# Fitting an antibody to a charged patch on YvoA

The site on the HTH-type transcriptional repressor YvoA from Eubacteriales poses a mixed chemical problem: acidic and basic side chains lie beside hydrophobic groups and exposed backbone. A binder must cover the greasy parts without stranding polar groups. All structures and outcomes here are predictions, with no measured affinities behind them.

Target: MILNLDFNSDIPIYTQIKEQIIKSIATGDLKLNESLPSVRNMAEEIGVNLHTVNKSYNLLKDEGYINIDRRKGAIVNTLPLEKKMTMLKKSNLH

Starting antibody Fv: VH: EVKLLESGPGLVAPSESLSITCTISGFDITKALISWIRQPPGKGLEWLGVILLKGKTIFNSLFKSRLSITRDNSKSQVFLEMDSLQTDDTAMYYCAKYKVDRGFDYWGQGTSVTVSS VL: EIVMTQSPKFMSTSIGDRVNITCKATQNIYNYVTWYQQKPGQSPQALIFLASKRFTGVPARFTGSGSGTDFTLTINNVKSEDLADYFCLQVYSMPYTFGSGTKLEIK

The predicted pose of the binder on its target:
């Protein structure tokens, strides 16, 4: 996975990481059930502190884009996009 | 055993370019974050930039337009190029291994660069 | 850019004393501070990481404290071999920035 972080931007680094991962899921560059790098491996790969990467992963988990599995790590969730699309379709029918 | 060793030109004329080689042993440079740092005489340290694990570079914006960092994985070497040197670029230049959350845990001995006519 | 304001710039002390060196960051950097010692003619050597944890082999008389924006390196029972420059580094975000340094002199 290639992230393009802008350390001079007003946008927090943890937001940039999160939004670029979401974009990769939406474009299909990250597939359902695919594993993200561990927090430490991601941090070392992009040169970002562990706290910032962990914050991004927790936000992704809380927003339903990934699940944290003790053995497999951070895994792209199969449910959030389907649930979001179903919710949008239901709201538009009214 | 981890070792980093800088090799540079020593003396550079104003407006010319600097090229420094960091020769590394004891670890795989494709699995480490390697930075360049300089220390002007009697002054503090300045971080210049980093080459990331997959070869992408990030530079300190104060120097970005003048810097290039590259590497040769087969020779275990990292290179710093700096353009348009002036006398205030006189410094000790270091390469160093960055460890996330810990900082620079291994440093080369440094190479002195003097910019003078 | 995160600025690290270090003080004092110069300190003269006696063997056996306690010395405090401070760094202030221009924003919250949590505990992402590393402290370095640079003896004359040598490369920097790491002392403390994550504000308070000693690197392997660093004597227990070197301690670090602080969080957020205010950080302190303490040298207890100063010895003659502690003659050096000391400086902090923030490792929270690029560009990584160093404090300006403290020169410790032994009377």
């Amino acid at each position: 996975m290639i992230l393009n972080l802008d350390f001079n931007s007003d946008i927090p680094i943890y937001t940039q990481i999160k939004e670029q991962i979401i974009k990769s899921i939406a474009t299909g560059d990250l597939k359902l059930n695919e594993s993200l790098p561990s927090v430490r491996n991601m941090a070392e790969e992009i040169g970002v502190n562990l706290h910032t990467v962990n914050k991004s992963y927790n936000l992704l988990k809380d927003e339903g884009y990934i699940n944290i599995d003790r053995r497999k790590g951070a895994i792209v969730n199969t449910l959030p996009l389907e649930k979001k699309m179903t919710m949008l379709k239901k709201s538009n029918l009214h | 055993e981890v070792k980093l060793l800088e090799s540079g030109p020593g003396l550079v004329a104003p407006s010319e370019s600097l090229s420094i080689t960091c020769t590394i042993s004891g670890f795989d440079i494709t699995k480490a974050l390697i930075s360049w740092i300089r220390q002007p005489p009697g002054k503090g340290l300045e971080w210049l930039g980093v080459i990331l694990l997959k070869g992408k570079t990030i530079f300190n914006s104060l120097f970005k337009s003048r810097l290039s960092i590259t590497r040769d994985n087969s020779k275990s070497q990292v290179f710093l190029e700096m353009d348009s040197l002036q006398t205030d670029d006189t410094a000790m230049y270091y390469c160093a291994k960055y460890k996330v959350d810990r900082g620079f845990d291994y440093w080369g001995q440094g190479t002195s660069v003097t910019v003078s006519s | 850019e995160i600025v690290m304001t270090q003080s004092p710039k110069f300190m003269s002390t006696s063997i056996g004393d306690r010395v405090n060196i401070t760094c202030k960051a221009t924003q919250n950097i949590y505990n992402y501070v590393t402290w370095y010692q640079q003896k004359p003619g040598q490369s920097p050597q790491a002392l403390i990481f994550l504000a308070s944890k000693r690197f392997t082999g660093v004597p227990a008389r070197f301690t670090g404290s602080g969080s957020g924006t205010d950080f302190t390196l303490t040298i207890n029972n100063v010895k003659s071999e502690d003659l050096a420059d000391y400086f902090c580094l923030q490792v929270y975000s690029m560009p990584y920035t160093f404090g300006s340094g403290t020169k410790l002199e032994i009377k």

H: and L: mark the antibody's heavy and light chains, and unprefixed residue numbers belong to the target. Numbering is sequential along each chain. Each trial starts from, and is compared with, the best design so far, and only improvements carry forward.

## Trial 1: H:p.Lys99Arg, L:p.Tyr96Asp

Q: What do arginine in CDR-H3 and aspartate in CDR-L3 do?

A: Computed binding goes down sharply. H:Arg99 loses lysine's salt bridge to Glu44 while staying near the like-charged Arg40. L:Asp96 loses tyrosine's hydrogen bond to the Gly47 backbone, perhaps because it is too short.

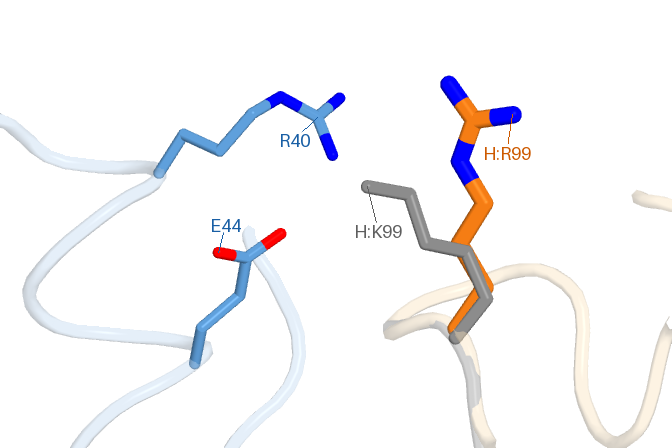
H:p.Lys99Arg beside Arg40 and Glu44, with the old side chain gray, the new one orange and target residues blue. The close-ups each come from a single predicted structure, whose polar contacts are dashed; the text counts only contacts that most of the models share.

## Trial 2: H:p.Ile58Val, L:p.Tyr96Arg

Q: How does valine in CDR-H2 fare with arginine in CDR-L3?

A: The pair comes out ahead in the prediction and carries forward. H:Val58 still rests against Phe7, and L:Arg96, a long hydrogen-bond donor like tyrosine, still bonds to the Gly47 backbone. These unchanged contacts do not explain the gain.

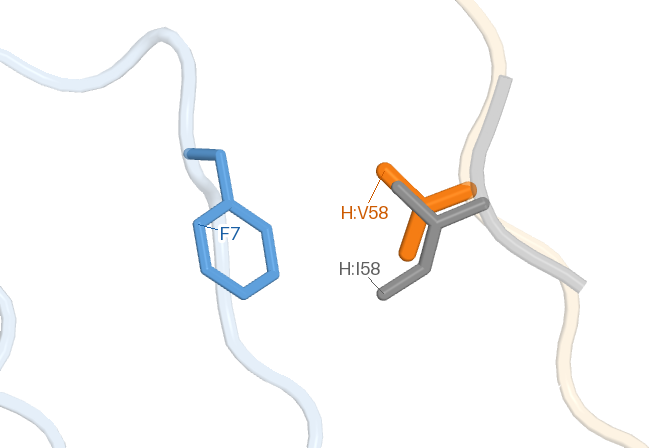
H:p.Ile58Val next to Phe7.

## Trial 3: H:p.Lys99Asp, L:p.Met94Ser

Q: What follows a charge reversal in CDR-H3 plus serine in CDR-L3?

A: The design is far inferior by the score. H:Asp99 gives up the Glu44 salt bridge and finds no stable partner. L:Ser94 keeps Phe7 but loses Gly47, suggesting that methionine's length helps it span both.

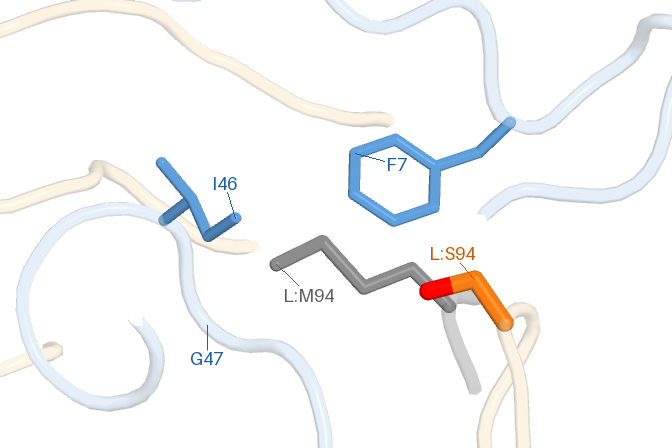
L:p.Met94Ser with Phe7, Ile46 and Gly47.

## Trial 4: H:p.Lys54Leu, H:p.Lys56Gly, H:p.Asp101Met

Q: What if CDR-H2 and CDR-H3 shed charged side chains?

A: This is predicted to be strongly deleterious, and the binding geometry becomes uncertain. Previously, H:Lys54 paired with Glu45, H:Lys56 grazed the target's N-terminal stretch, and H:Asp101 hydrogen-bonded to the Leu50 backbone. The replacement side chains cannot form salt bridges or match aspartate as an acceptor.

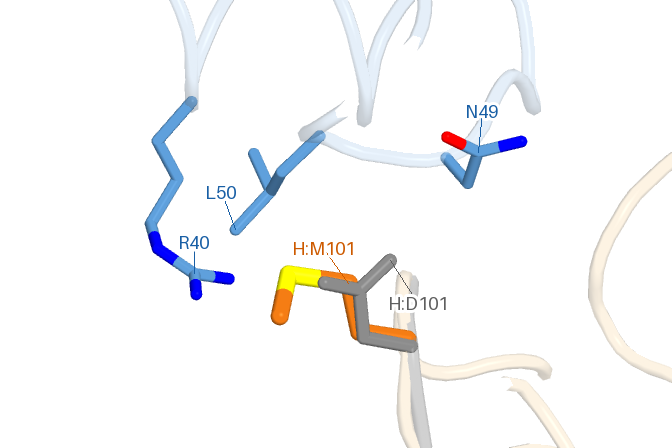
H:p.Asp101Met, overlaid on the earlier pose, near Arg40, Asn49 and Leu50.

## Trial 5: H:p.Asp101Leu, L:p.Arg96Asn

Q: How do leucine in CDR-H3 and asparagine in CDR-L3 compare?

A: They come out far behind in the prediction, with no reliable placement on the target. The original residues bonded to the backbone at Leu50 and Gly47, respectively. Leucine's side chain cannot hydrogen-bond, and asparagine may lack the reach.

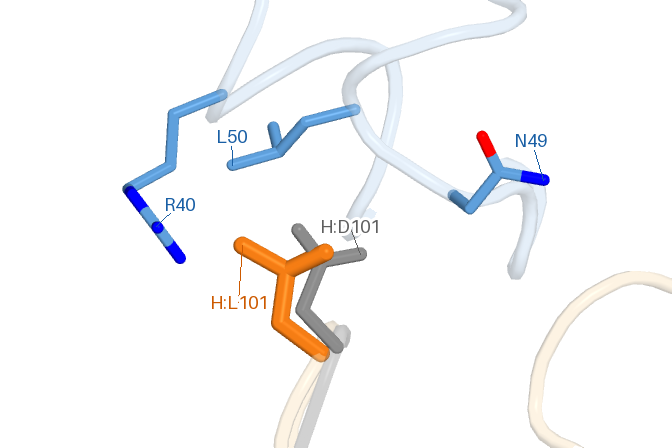
H:p.Asp101Leu, overlaid on the earlier pose, near Arg40, Asn49 and Leu50.

## Trial 6: H:p.Lys54Phe, L:p.Tyr32Trp

Q: What comes of phenylalanine in CDR-H2 and tryptophan in CDR-L1?

A: Computed binding goes down steeply, leaving the pose in doubt. Phenylalanine cannot replace the salt bridge to Glu45. L:Tyr32 lay against Asn49 and His51 and bonded to the His51 backbone, a fit that tryptophan's larger rings may not reproduce.

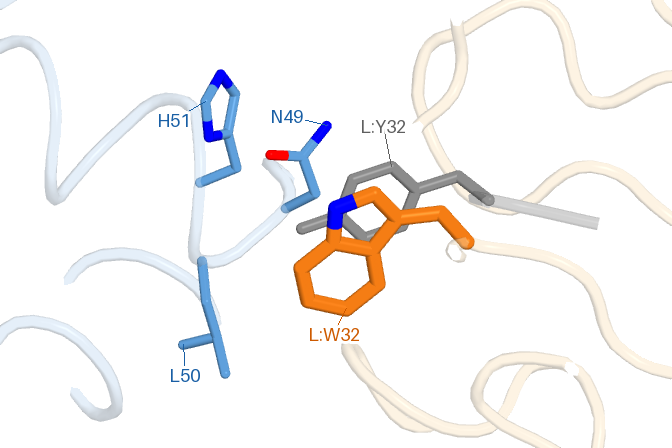
L:p.Tyr32Trp with Asn49, Leu50 and His51.

## Trial 7: H:p.Leu33Ala, L:p.Tyr30Leu, L:p.Ser93Thr

Q: What about smaller residues in CDR-H1 and CDR-L1, with threonine in CDR-L3?

A: Superior by the score, this becomes the best design so far. H:Ala33 relinquishes Gly47, L:Leu30 takes over tyrosine's packing against His51, and L:Thr93 newly brushes Phe7. Elsewhere, H:Val100 gains a backbone hydrogen bond to Glu44, while H:Lys54 and L:Tyr92 lose packing against Glu45 and Asn49. The interface may settle differently, but no single swap can take the credit.

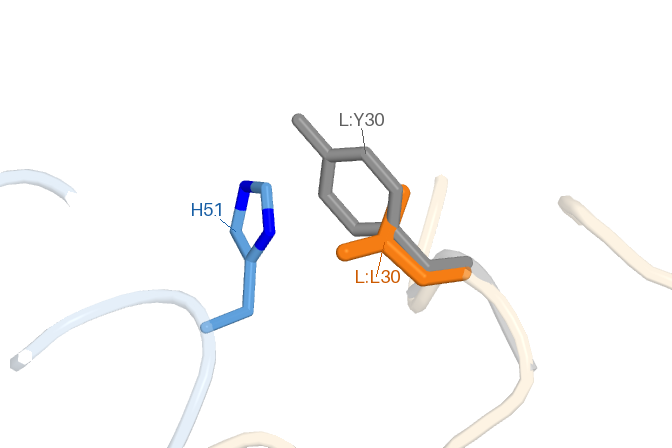
L:p.Tyr30Leu beside His51.

## Trial 8: H:p.Asp101Gln, L:p.Thr93Trp, L:p.Arg96Tyr

Q: What does glutamine in CDR-H3 do alongside two aromatic swaps in CDR-L3?

A: The set falls far behind in the prediction. L:Trp93 adds packing against Phe7 and Ile13, and L:Tyr96 keeps the Gly47 bond. H:Gln101 still touches Leu50 but trades the bond to its backbone for one to Arg40, possibly a costly exchange.

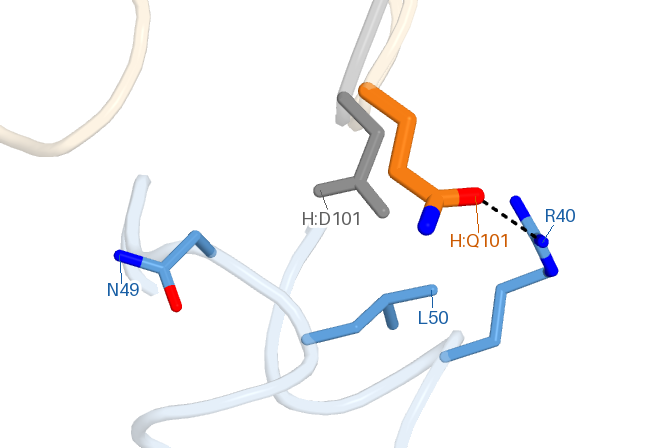
H:p.Asp101Gln among Arg40, Asn49 and Leu50.

## Trial 9: H:p.Lys54His, L:p.Met94Val

Q: How do histidine in CDR-H2 and valine in CDR-L3 perform?

A: Computed binding goes down markedly, and no dependable pose emerges. Histidine, usually neutral, is probably a weaker partner than lysine for Glu45. Short, branched valine may not cover Phe7 and Gly47 as methionine does.

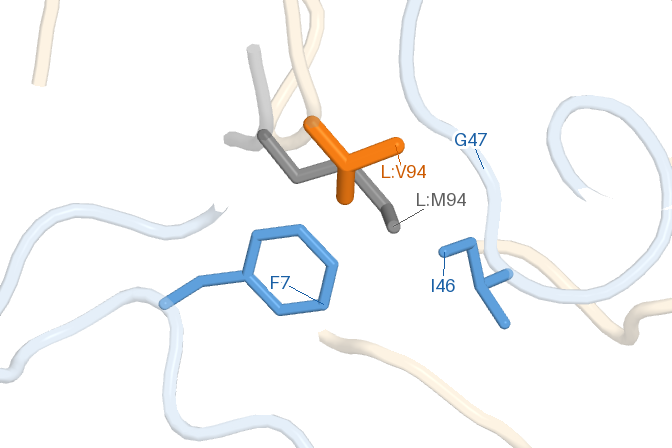
L:p.Met94Val with Phe7, Ile46 and Gly47.

## Trial 10: L:p.Val91Ile, L:p.Arg96Tyr

Q: What is the effect of isoleucine and tyrosine in CDR-L3?

A: The pair is predicted to be neutral and is not kept. L:Ile91 grazes Asn49, as valine did. L:Tyr96 now only skims Gly47, and H:Val100 loses its bond to Glu44, so neither hydrogen bond appears indispensable.

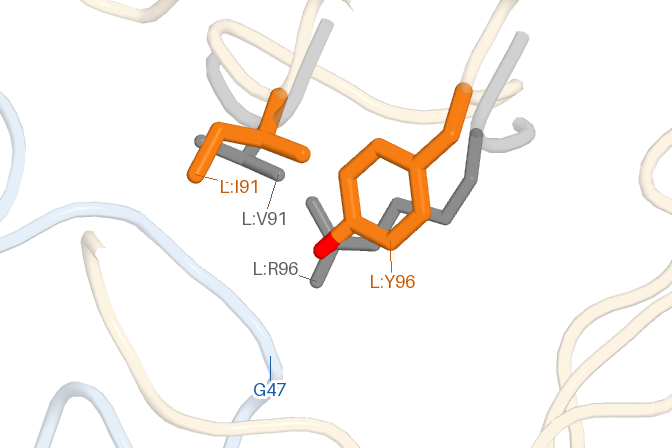
L:p.Arg96Tyr and L:p.Val91Ile, with Gly47.

## Trial 11: H:p.Ala33Gly, H:p.Ile34Val, L:p.Val91Ile

Q: What happens when CDR-H1 is trimmed and CDR-L3 gains isoleucine?

A: Computed binding stays about level, so the best design so far stands. Neither heavy-chain position holds a steady target contact before or after, and L:Ile91 only brushes Asn49. Such peripheral positions seem to tolerate small changes.

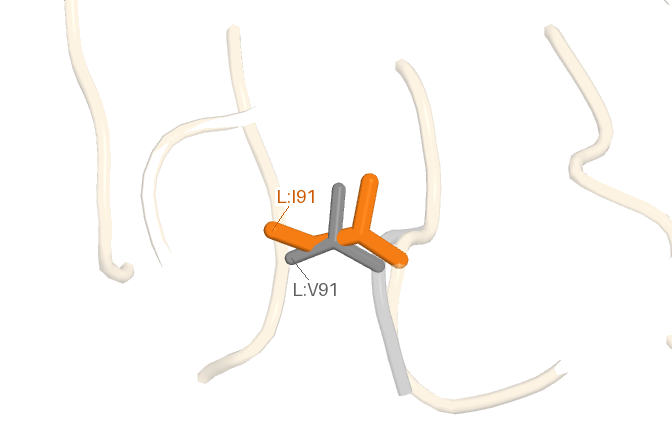
L:p.Val91Ile, with no target residue close enough to draw.

## Trial 12: H:p.Val100Thr, L:p.Val91Ile

Q: How does threonine in CDR-H3 combine with isoleucine in CDR-L3?

A: Predicted to be beneficial, both swaps carry forward. H:Thr100 keeps Leu50 but loses valine's contacts with Ala43 and Glu44, and H:Lys99 loses its Glu44 salt bridge. L:Ile91 still just grazes Asn49. Threonine offers valine's shape with a hydroxyl that may suit these polar surroundings, but the contacts leave the gain unexplained.

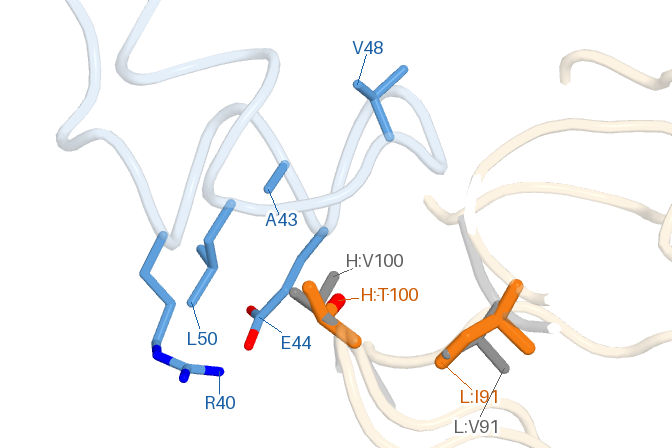
H:p.Val100Thr and L:p.Val91Ile, with Arg40, Ala43, Glu44, Val48 and Leu50.

## Trial 13: H:p.Leu53Ile, H:p.Lys56Leu, H:p.Thr100Ser

Q: What do aliphatic swaps in CDR-H2 and serine in CDR-H3 bring?

A: The result is much inferior by the score. H:Ile53 preserves packing against Glu44 and Glu45. H:Leu56 replaces a hydrogen bond to Asn4 with packing against Ile2 and Asn4. H:Ser100 leaves Leu50 to touch Glu44 and bond to it through its own backbone; threonine's methyl may be what holds Leu50.

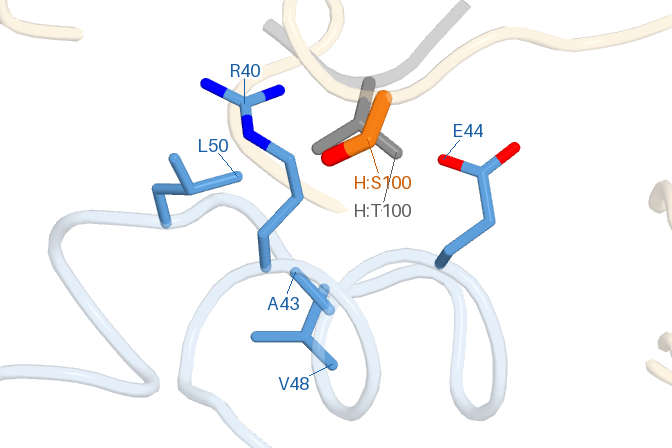
H:p.Thr100Ser amid Arg40, Ala43, Glu44, Val48 and Leu50.

## Trial 14: L:p.Ile91Val, L:p.Tyr92Phe, L:p.Thr93Arg

Q: How does CDR-L3 respond to swaps at consecutive positions?

A: Computed binding goes down heavily, and the placement is unreliable. L:Ile91 only grazed Asn49, and L:Tyr92 bonded to it through backbone atoms that phenylalanine also has. Arginine may sit poorly where L:Thr93 brushed hydrophobic Phe7 and Ile13, though the cause is unresolved.

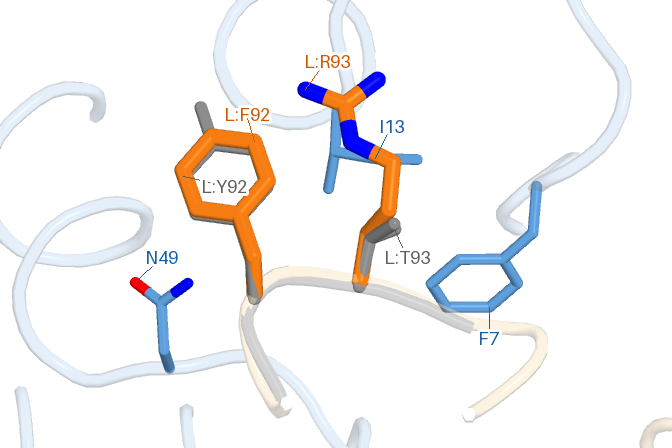
L:p.Thr93Arg and L:p.Tyr92Phe, overlaid on the earlier pose, with Phe7, Ile13 and Asn49.

## Trial 15: L:p.Leu30Asn, L:p.Ile91Met

Q: What results from asparagine in CDR-L1 and methionine in CDR-L3?

A: This variant comes out far behind in the prediction. L:Asn30 makes only glancing contact with His51, suggesting that the ring prefers leucine's nonpolar surface. L:Met91 still skims Asn49. New hydrogen bonds between H:Thr100 and Glu44 do not make up the difference.

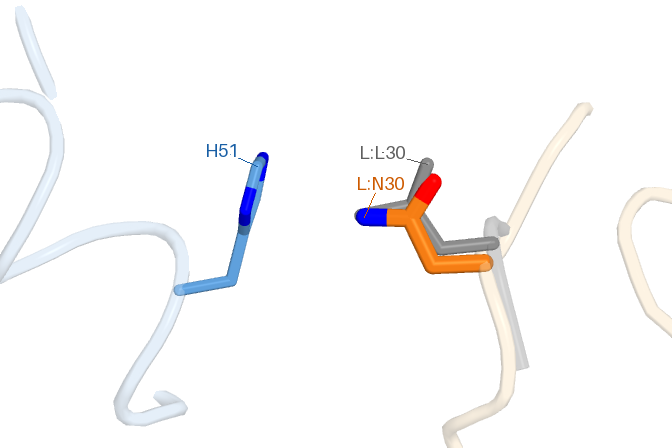
L:p.Leu30Asn beside His51.

## Trial 16: H:p.Thr100Arg, H:p.Asp101Glu, L:p.Ile91Trp

Q: What if side chains in CDR-H3 and CDR-L3 grow larger?

A: The change is predicted to be severely deleterious, with no trustworthy pose. H:Thr100 and H:Asp101 both lay against Leu50. Arginine could crowd that spot and repel Arg40, glutamate could overshoot the backbone bond, and tryptophan adds bulk where L:Ile91 grazed Asn49.

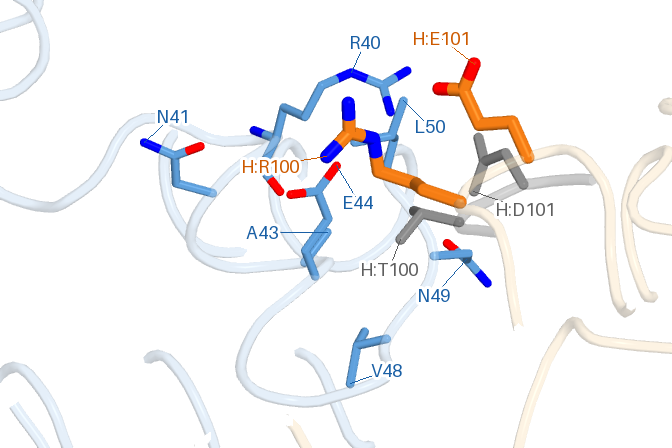
H:p.Thr100Arg and H:p.Asp101Glu, overlaid on the earlier pose, near Arg40, Glu44, Asn49 and Leu50.

## Trial 17: H:p.Leu53Arg, L:p.Tyr32Gln, L:p.Tyr92Arg

Q: How do long polar residues fare in CDR-H2, CDR-L1 and CDR-L3?

A: They are far inferior by the score, and the docking is uncertain. The swaps remove the leucine lying against Glu44 and Glu45 and both tyrosines that engage Asn49. Flexible side chains may be poor substitutes for those surfaces, particularly the L:Tyr32 ring against His51.

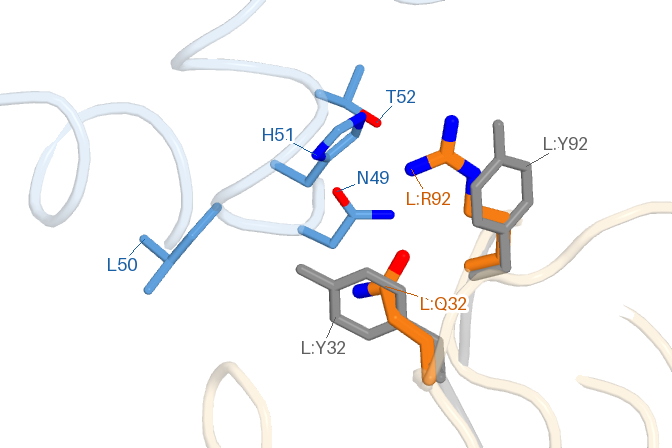
L:p.Tyr32Gln and L:p.Tyr92Arg, overlaid on the earlier pose, with Asn49, Leu50, His51 and Thr52.

## Trial 18: H:p.Lys99Leu, H:p.Asp101Asn

Q: What follows when CDR-H3 loses a positive and a negative charge?

A: Computed binding goes down greatly, and the antibody adopts a different pose. H:Leu99 brushes Met1, whereas lysine sat near Arg40. H:Asn101 leaves Leu50 to bond with the Ser35 backbone and rest against Pro37. The charges may help position this loop.

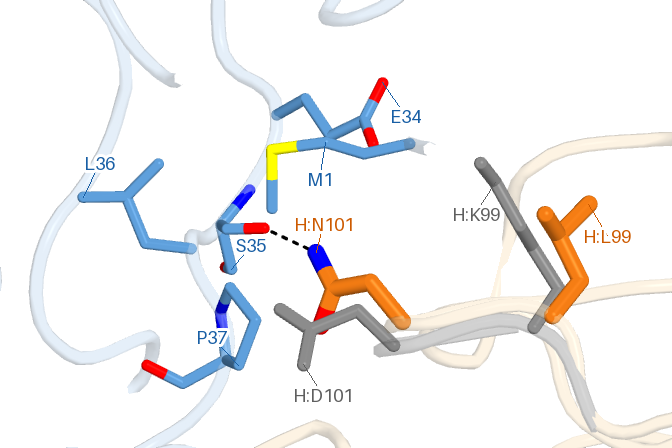
H:p.Asp101Asn and H:p.Lys99Leu, with the old binder overlaid on the new pose, near Met1, Ser35 and Pro37.

## The overall best design

The design from trial 12 comes out far ahead of the start in the prediction, with a confidently modelled interface. It carries H:p.Leu33Ala, H:p.Ile58Val, H:p.Val100Thr, L:p.Tyr30Leu, L:p.Val91Ile, L:p.Ser93Thr and L:p.Tyr96Arg.

Final sequence: VH: EVKLLESGPGLVAPSESLSITCTISGFDITKAAISWIRQPPGKGLEWLGVILLKGKTVFNSLFKSRLSITRDNSKSQVFLEMDSLQTDDTAMYYCAKYKTDRGFDYWGQGTSVTVSS VL: EIVMTQSPKFMSTSIGDRVNITCKATQNILNYVTWYQQKPGQSPQALIFLASKRFTGVPARFTGSGSGTDFTLTINNVKSEDLADYFCLQIYTMPRTFGSGTKLEIK

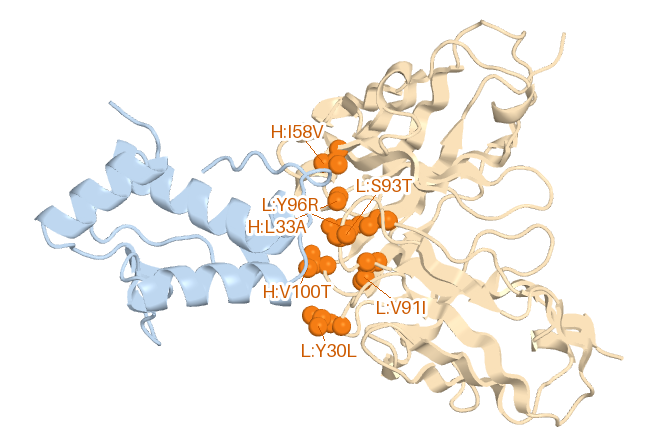
The final complex, with the target pale blue, the binder pale orange and side chains that differ from the start as orange spheres.

## What this target wants

Since the swaps come in groups, preferences at single positions are inferences. The predictions favor short side chains against Leu50: H:Thr100 for packing and H:Asp101 for a backbone hydrogen bond. They favor L:Tyr32 against Asn49 and His51, nonpolar L:Leu30 against His51, and L:Tyr92 bonding through its backbone to Asn49.

They also favor H:Lys54 opposite Glu45, H:Lys56 at Asn4, and a long side chain such as arginine or tyrosine at L:96, facing Gly47. Hydrophobic cover comes from H:Leu52 on Ile46, H:Leu53 on Glu44 and Glu45, H:Val58 on Phe7, and L:Met94 across Phe7 and Gly47.

The predictions weigh against shortening L:Met94, adding bulk at L:93 or H:100, and replacing H:Lys54, H:Asp101 or H:Lys99, even though the last sits near Arg40. They give no support to adding contacts for their own sake, since several variants gain some and still fall far behind.